# Reading a nanobody interface with a DUF1841 family protein

The target, a DUF1841 family protein from Pelagicoccus enzymogenes, possibly a single domain: MEENPRAKAAILEAVREQISSPESPYVGEHYKRLLDSGHDEQEVLELLGSVLAAEMWEISVQGRAFNEAQYIDRLAQLPDTSWMDEA

The starting nanobody: QVQLQESGGGLVQAGGSLRLSCAASGHTSIINGVGWFRQAPGKEREFVGAIIFNPPIKSYADSVKDRFTISRDNAKNTVYLEMNNLKPEDTAVYYCAAAERTSLDVDDQGLYAYWGQGTQVTVSS

Predicted structure:
Amino acid sequence: MEENPRAKAAILEAVREQISSPESPYVGEHYKRLLDSGHDEQEVLELLGSVLAAEMWEISVQGRAFNEAQYIDRLAQLPDTSWMDEA
Amino acid sequence: QVQLQESGGGLVQAGGSLRLSCAASGHTSIINGVGWFRQAPGKEREFVGAIIFNPPIKSYADSVKDRFTISRDNAKNTVYLEMNNLKPEDTAVYYCAAAERTSLDVDDQGLYAYWGQGTQVTVSS
């Protein structure tokens, strides 16, 4: 897996801000859900970060607008990330 | 074209608070984020914080985390920078800037196509 450490750090910092922000309440909701189901915090942050990273990639590469409904749906599927395998 | 106008600057004692406004006019529907930058005399302009609208993301420089908050009023096309527990080192001209494209490189000044004229904040000890 190709990862840029600075890009990963930016994604994780963005997720931390989203968790407490009233503008993204669904992120905080799934953060709590995943912690309550037994995942450790670092794993939860990385799972949430994978959804944000995919959204940012698709906006940038595909030139599409933010798709809030799909974003929320992908968050709700966590820890399942099988949606990442779709072509 | 988008025009940005800052307001709310002034003189304040250390420990005090100010709220800056960044009012946008013109083709504001093309904006997807607003950044705040500041420049003290003899220093380079530095990132303070930013808000991306879609997806909703906020980011802050380490030096202002937990003291500064960015918020948005869609109905008025205005973004606010609420500054609390101000320190003399926060003294600077503050600029708001607007970006059309979505990027997490919010501290990159090249992301922002539109800039305000700046407002002075002076924090006395």

Initially, the binder's CDR2 and CDR3 loops cover a largely nonpolar patch: target A10, I11, A14, L52 and M56 on helices, and F66 on a loop. At its edge, binder K65 forms a salt bridge with target E13. Numbering is sequential along each chain, without an antibody scheme.

Every structure and outcome here is computed rather than measured. Each variant is compared with the parent, the best design so far.

## P56G and L104Y

Binder P56 touches target E23 and F66, with a backbone hydrogen bond to Q18; binder L104 contacts target A10, I11 and M56. What do glycine and tyrosine do here?

Prediction: Binding is greatly impaired, and no reliable pose emerges. Glycine may loosen the loop, or tyrosine may crowd the patch.

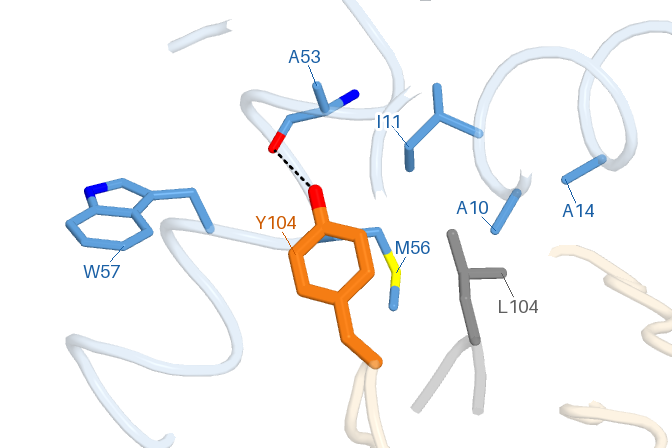
L104Y near target A10, I11 and M56, with old side chains gray, new ones orange and target residues blue. Dashes in these pictures mark polar contacts in a single prediction; a bond that most other predictions lack is treated as absent in the text.

## N54I and V106S

Binder N54 rests on target F66, while V106 has no lasting contact. Does isoleucine suit an aromatic neighbor?

Prediction: The pair underperforms badly in silico, without a dependable pose. Either substitution might disturb its loop's shape.

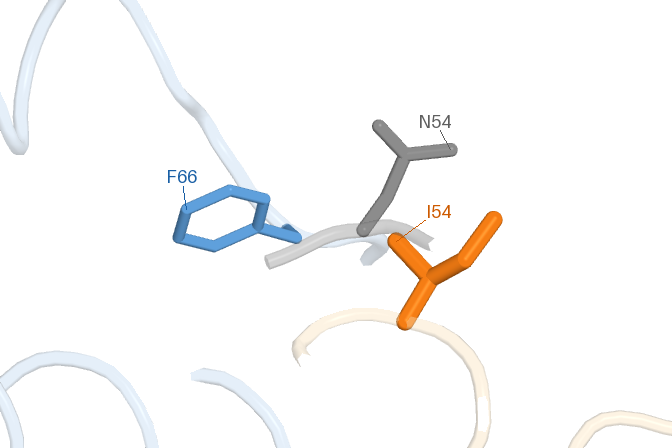
N54I beside target F66.

## S103A and L104H

Binder S103 grazes target M56, next to L104 on the nonpolar patch. How do alanine and histidine fare?

Prediction: The variant binds far more weakly in the model and cannot be placed confidently. Polar histidine may be a poor replacement for leucine.

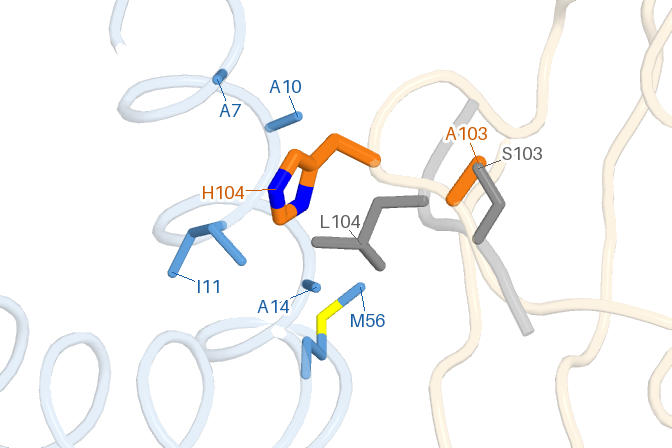
L104H and S103A near target A10, I11 and M56.

## N32K and K58R

Binder N32 makes no steady contact, and K58 brushes target E17, S21 and E23. What follows from lysine and arginine?

Prediction: This variant outperforms the parent in silico and replaces it. R58 forms a salt bridge with target E23, a plausible contributor, while K32 stays unengaged. Binder L104 gains target A14, though binder P56 loses Q18 and F66.

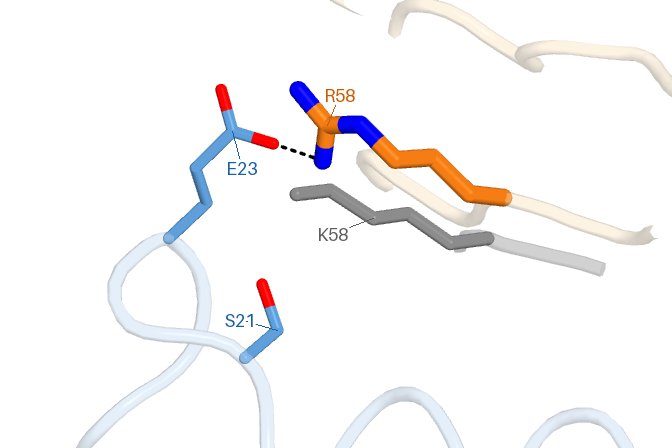
K58R with target S21 and E23.

## P55L

Binder P55 nestles against target M56 and F66. Can leucine do the same job?

Prediction: Computed binding falls sharply, leaving no trustworthy pose. Both residues are nonpolar, so proline's compact ring or backbone constraint probably matters.

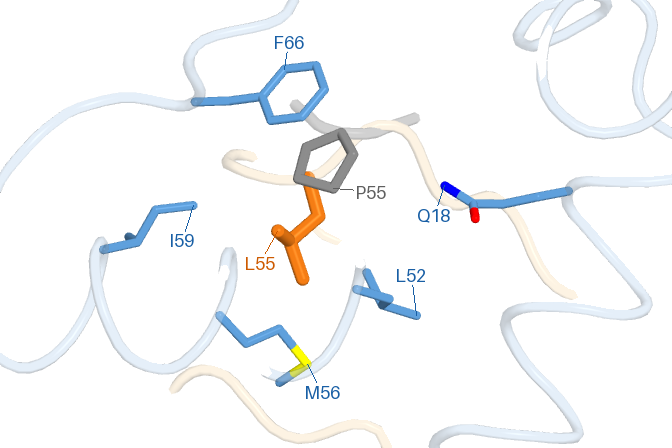
P55L among target L52, M56 and F66.

## P56Q, R58K and Q109E

Binder P56 touches target E23, R58 pairs with that same glutamate, and Q109 has no stable partner. What happens when all three change?

Prediction: Modelled binding improves, making this the parent. The pose shifts: Q56 skims target A14 and E17, K58 skims A10 and E17, and E109 remains unengaged.

Binder F47, I52 and P55 gain target R6, M56 and L52, respectively. Binder I57 loses target L52, T102 loses M56, and K65 loses its salt bridge. The new seating may explain the gain, but no single substitution can be credited.

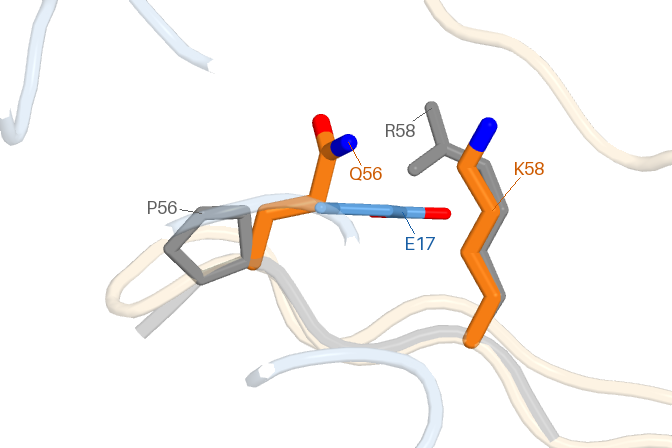
R58K and P56Q near target E17, with the old binder laid onto the new pose.

## S59N

Binder S59 lightly touches target R6 and A10. What does a larger polar residue bring?

Prediction: The variant is expected to bind more weakly. N59 presses more closely on both residues, suggesting that extra bulk here is unwelcome.

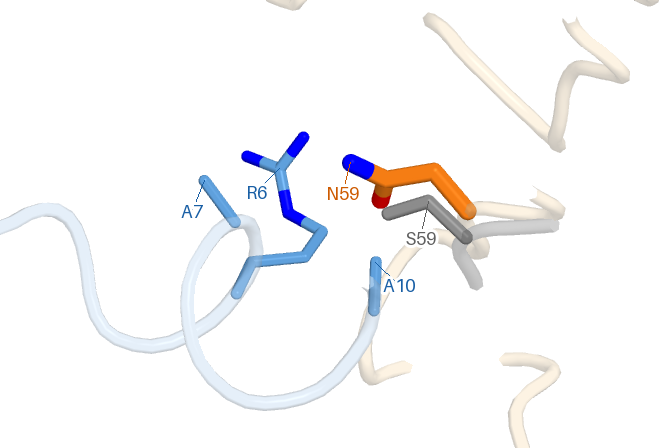
S59N beside target R6 and A10.

## T102I, L104I and D105K

Binder T102 now lies on target I59, L104 meets A7, I11 and M56, and D105 grazes N4. How do two isoleucines and a charge reversal fare?

Prediction: They underperform by a wide margin in silico. I102 keeps target I59, but I104 retains only M56, K105 has no steady contact, and binder I52 loses target M56. Thinner nonpolar packing may be responsible.

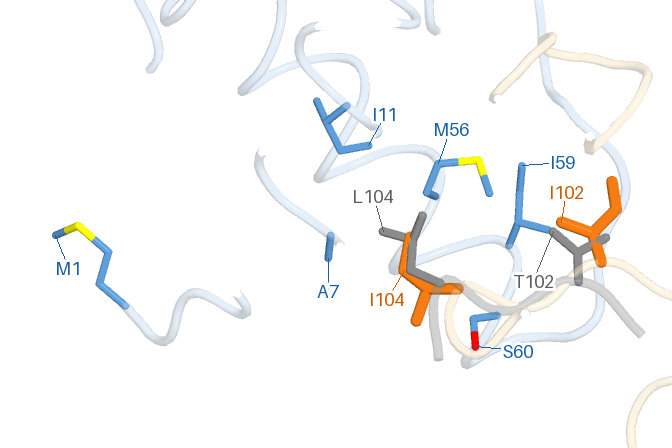
L104I and T102I near target I11, M56 and I59.

## T102Y

Binder T102 sits against target I59. Does an aromatic ring suit that spot?

Prediction: Tyrosine is predicted to impair binding severely. It still contacts target I59, so the contacts offer no clear explanation.

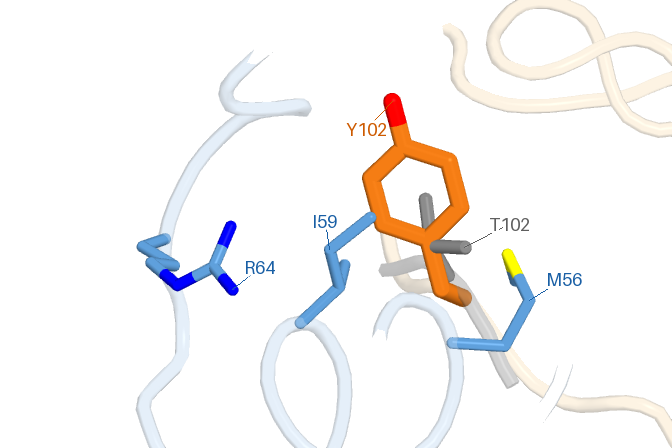
T102Y near target M56, I59 and R64.

## D108I

Binder D108 has no persistent target contact. Does exchanging its charge for a hydrophobic group matter?

Prediction: The variant is predicted to bind more tightly and becomes the parent. I108 makes no steady contact either, so any effect is presumably indirect, perhaps through CDR3 shape or charge.

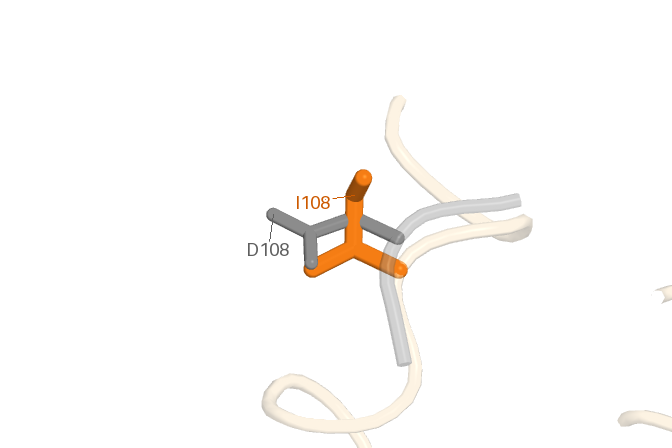
D108I, with no target residue close enough to draw.

## K58V

Binder K58 only brushes target A10 and E17. What does valine change?

Prediction: Expected binding is much weaker. V58 keeps a light touch on target A10 but loses E17. A long, positive side chain may suit this acidic edge even without a salt bridge.

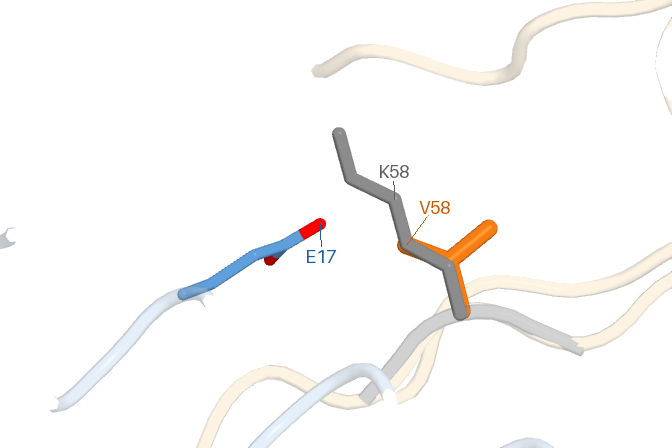
K58V near target E17.

## N54F, Q56L and T102V

Binder N54 contacts target F66, Q56 skims A14 and E17, and T102 meets I59. What if all three become hydrophobic?

Prediction: The model indicates a large loss of binding and finds no convincing pose. The cause cannot be separated, though this is another setback involving N54.

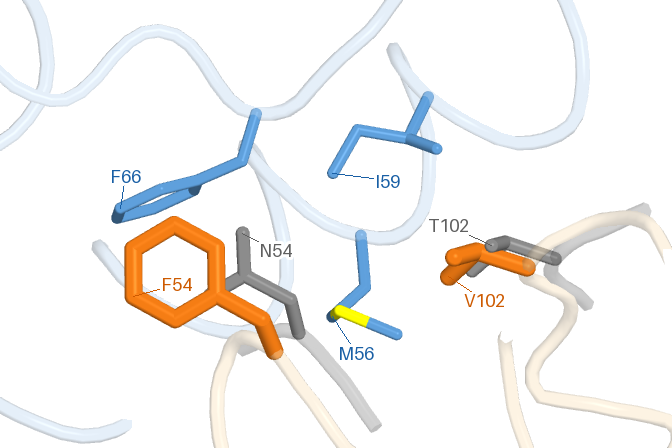
T102V and N54F near target M56, I59 and F66.

## T102I and D107I

Binder T102 touches target I59, and D107 forms a salt bridge with target R6. How does isoleucine serve at both?

Prediction: Computed binding weakens greatly. Both isoleucines touch the same partners, but the salt bridge disappears and binder F47 loses target R6. The missing charge is a likely contributor.

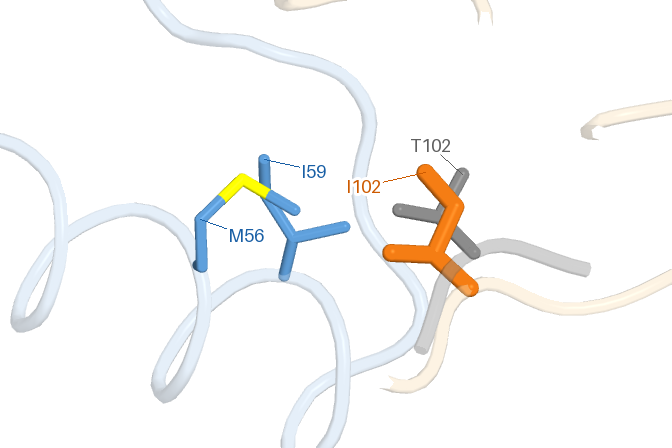
T102I beside target M56 and I59.

## S103A and D107G

Binder S103 grazes target S60, while D107 pairs with target R6. What do smaller residues do?

Prediction: In silico, the variant falls far behind. A103 keeps its light contact, but G107 hardly reaches target R6, and binder Y60 loses its backbone hydrogen bond to that arginine. This again points toward the aspartate.

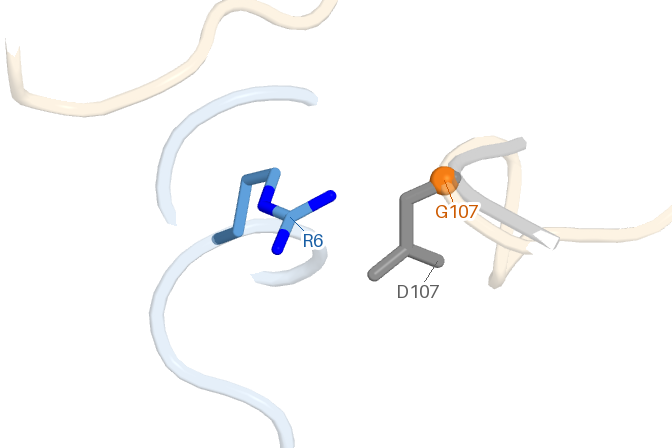
D107G near target R6.

## P55S, L104Y and D107E

Binder P55 contacts target L52, M56 and F66; L104 contacts M1, I11 and M56; D107 pairs with R6. Can serine, tyrosine and glutamate fill these roles?

Prediction: Modelled binding suffers heavily, with no reliable pose. Three interface positions change together, so any could be responsible.

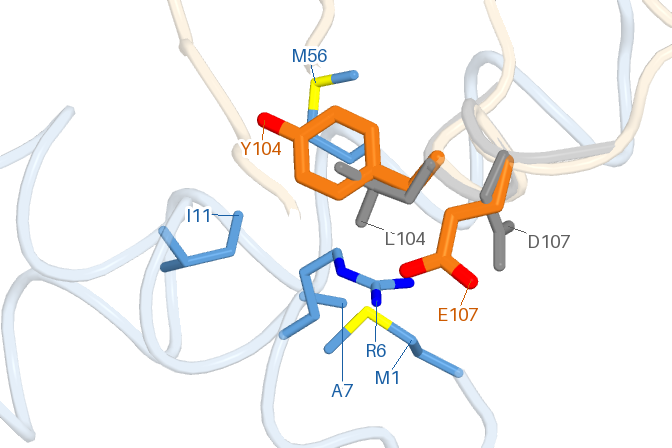
L104Y and D107E near target R6, I11 and M56, with the variant laid onto the earlier design's pose.

## S59G and L104P

Binder S59 brushes target R6 and A10, and L104 lies on M1, I11 and M56. What do glycine and proline bring?

Prediction: Far weaker binding is expected, and the pose is unresolved. Proline may bend CDR3 and shorten its reach, although glycine could also contribute.

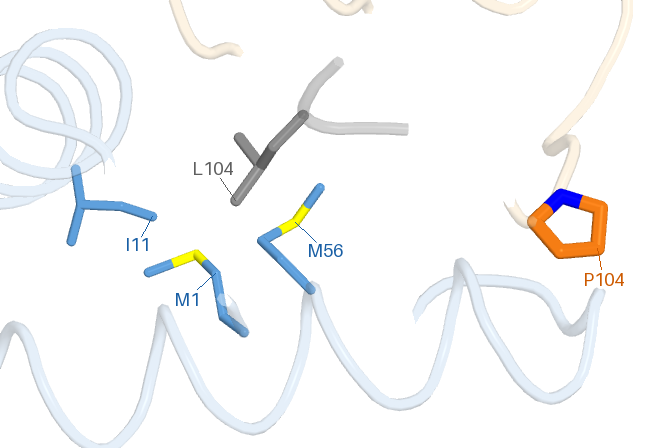
L104P near target M1, I11 and M56, with the variant laid onto the earlier design's pose.

## S59T and D107E

Binder S59 skims target R6 and A10, and D107 bridges to R6. What does one extra carbon in each do?

Prediction: The pair underperforms in silico. T59 packs against target R6 and A10, while E107 merely grazes N4 and R6. The salt bridge and binder Y60's hydrogen bond both vanish, suggesting that geometry matters alongside charge.

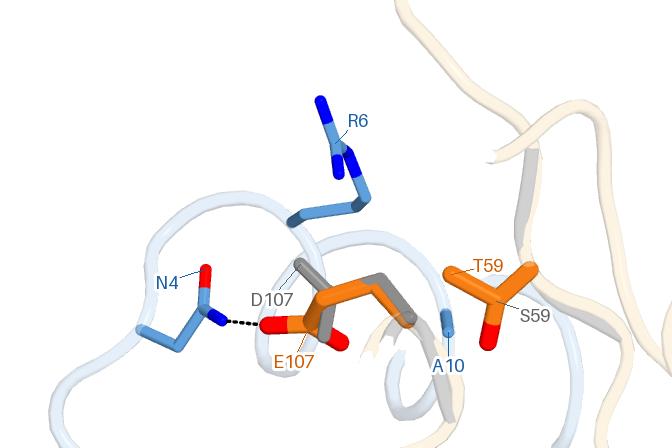
S59T and D107E near target N4, R6 and A10.

## What this target wants

The best design carries N32K, P56Q, D108I and Q109E, with position 58 back at lysine: QVQLQESGGGLVQAGGSLRLSCAASGHTSIIKGVGWFRQAPGKEREFVGAIIFNPQIKSYADSVKDRFTISRDNAKNTVYLEMNNLKPEDTAVYYCAAAERTSLDVDIEGLYAYWGQGTQVTVSS

It far outperforms the start in silico, with a confidently predicted interface.

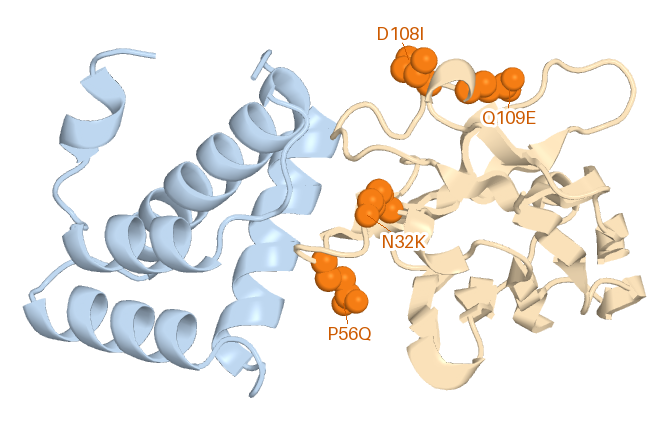
The final complex, target pale blue and binder pale orange, with side chains that differ from the start as orange spheres.

The predictions favor nonpolar packing around target M56, supplied by binder I52, P55, I57 and L104. Binder P55 also covers target L52 and F66, I57 covers A10 and A14, and L104 covers M1 and I11. Small polar N54 and T102 meet target F66 and I59. Target R6 is best served by binder D107's short acidic side chain, F47's ring and a backbone hydrogen bond from Y60.

The predictions also favor a long basic residue at binder position 58, serine at 59, and isoleucine over aspartate at 108. They argue against leucine at 55, valine at 58, extra bulk at 59 and tyrosine at 102. Replacing N54, L104 or D107 also looks risky, though each is changed only alongside other substitutions.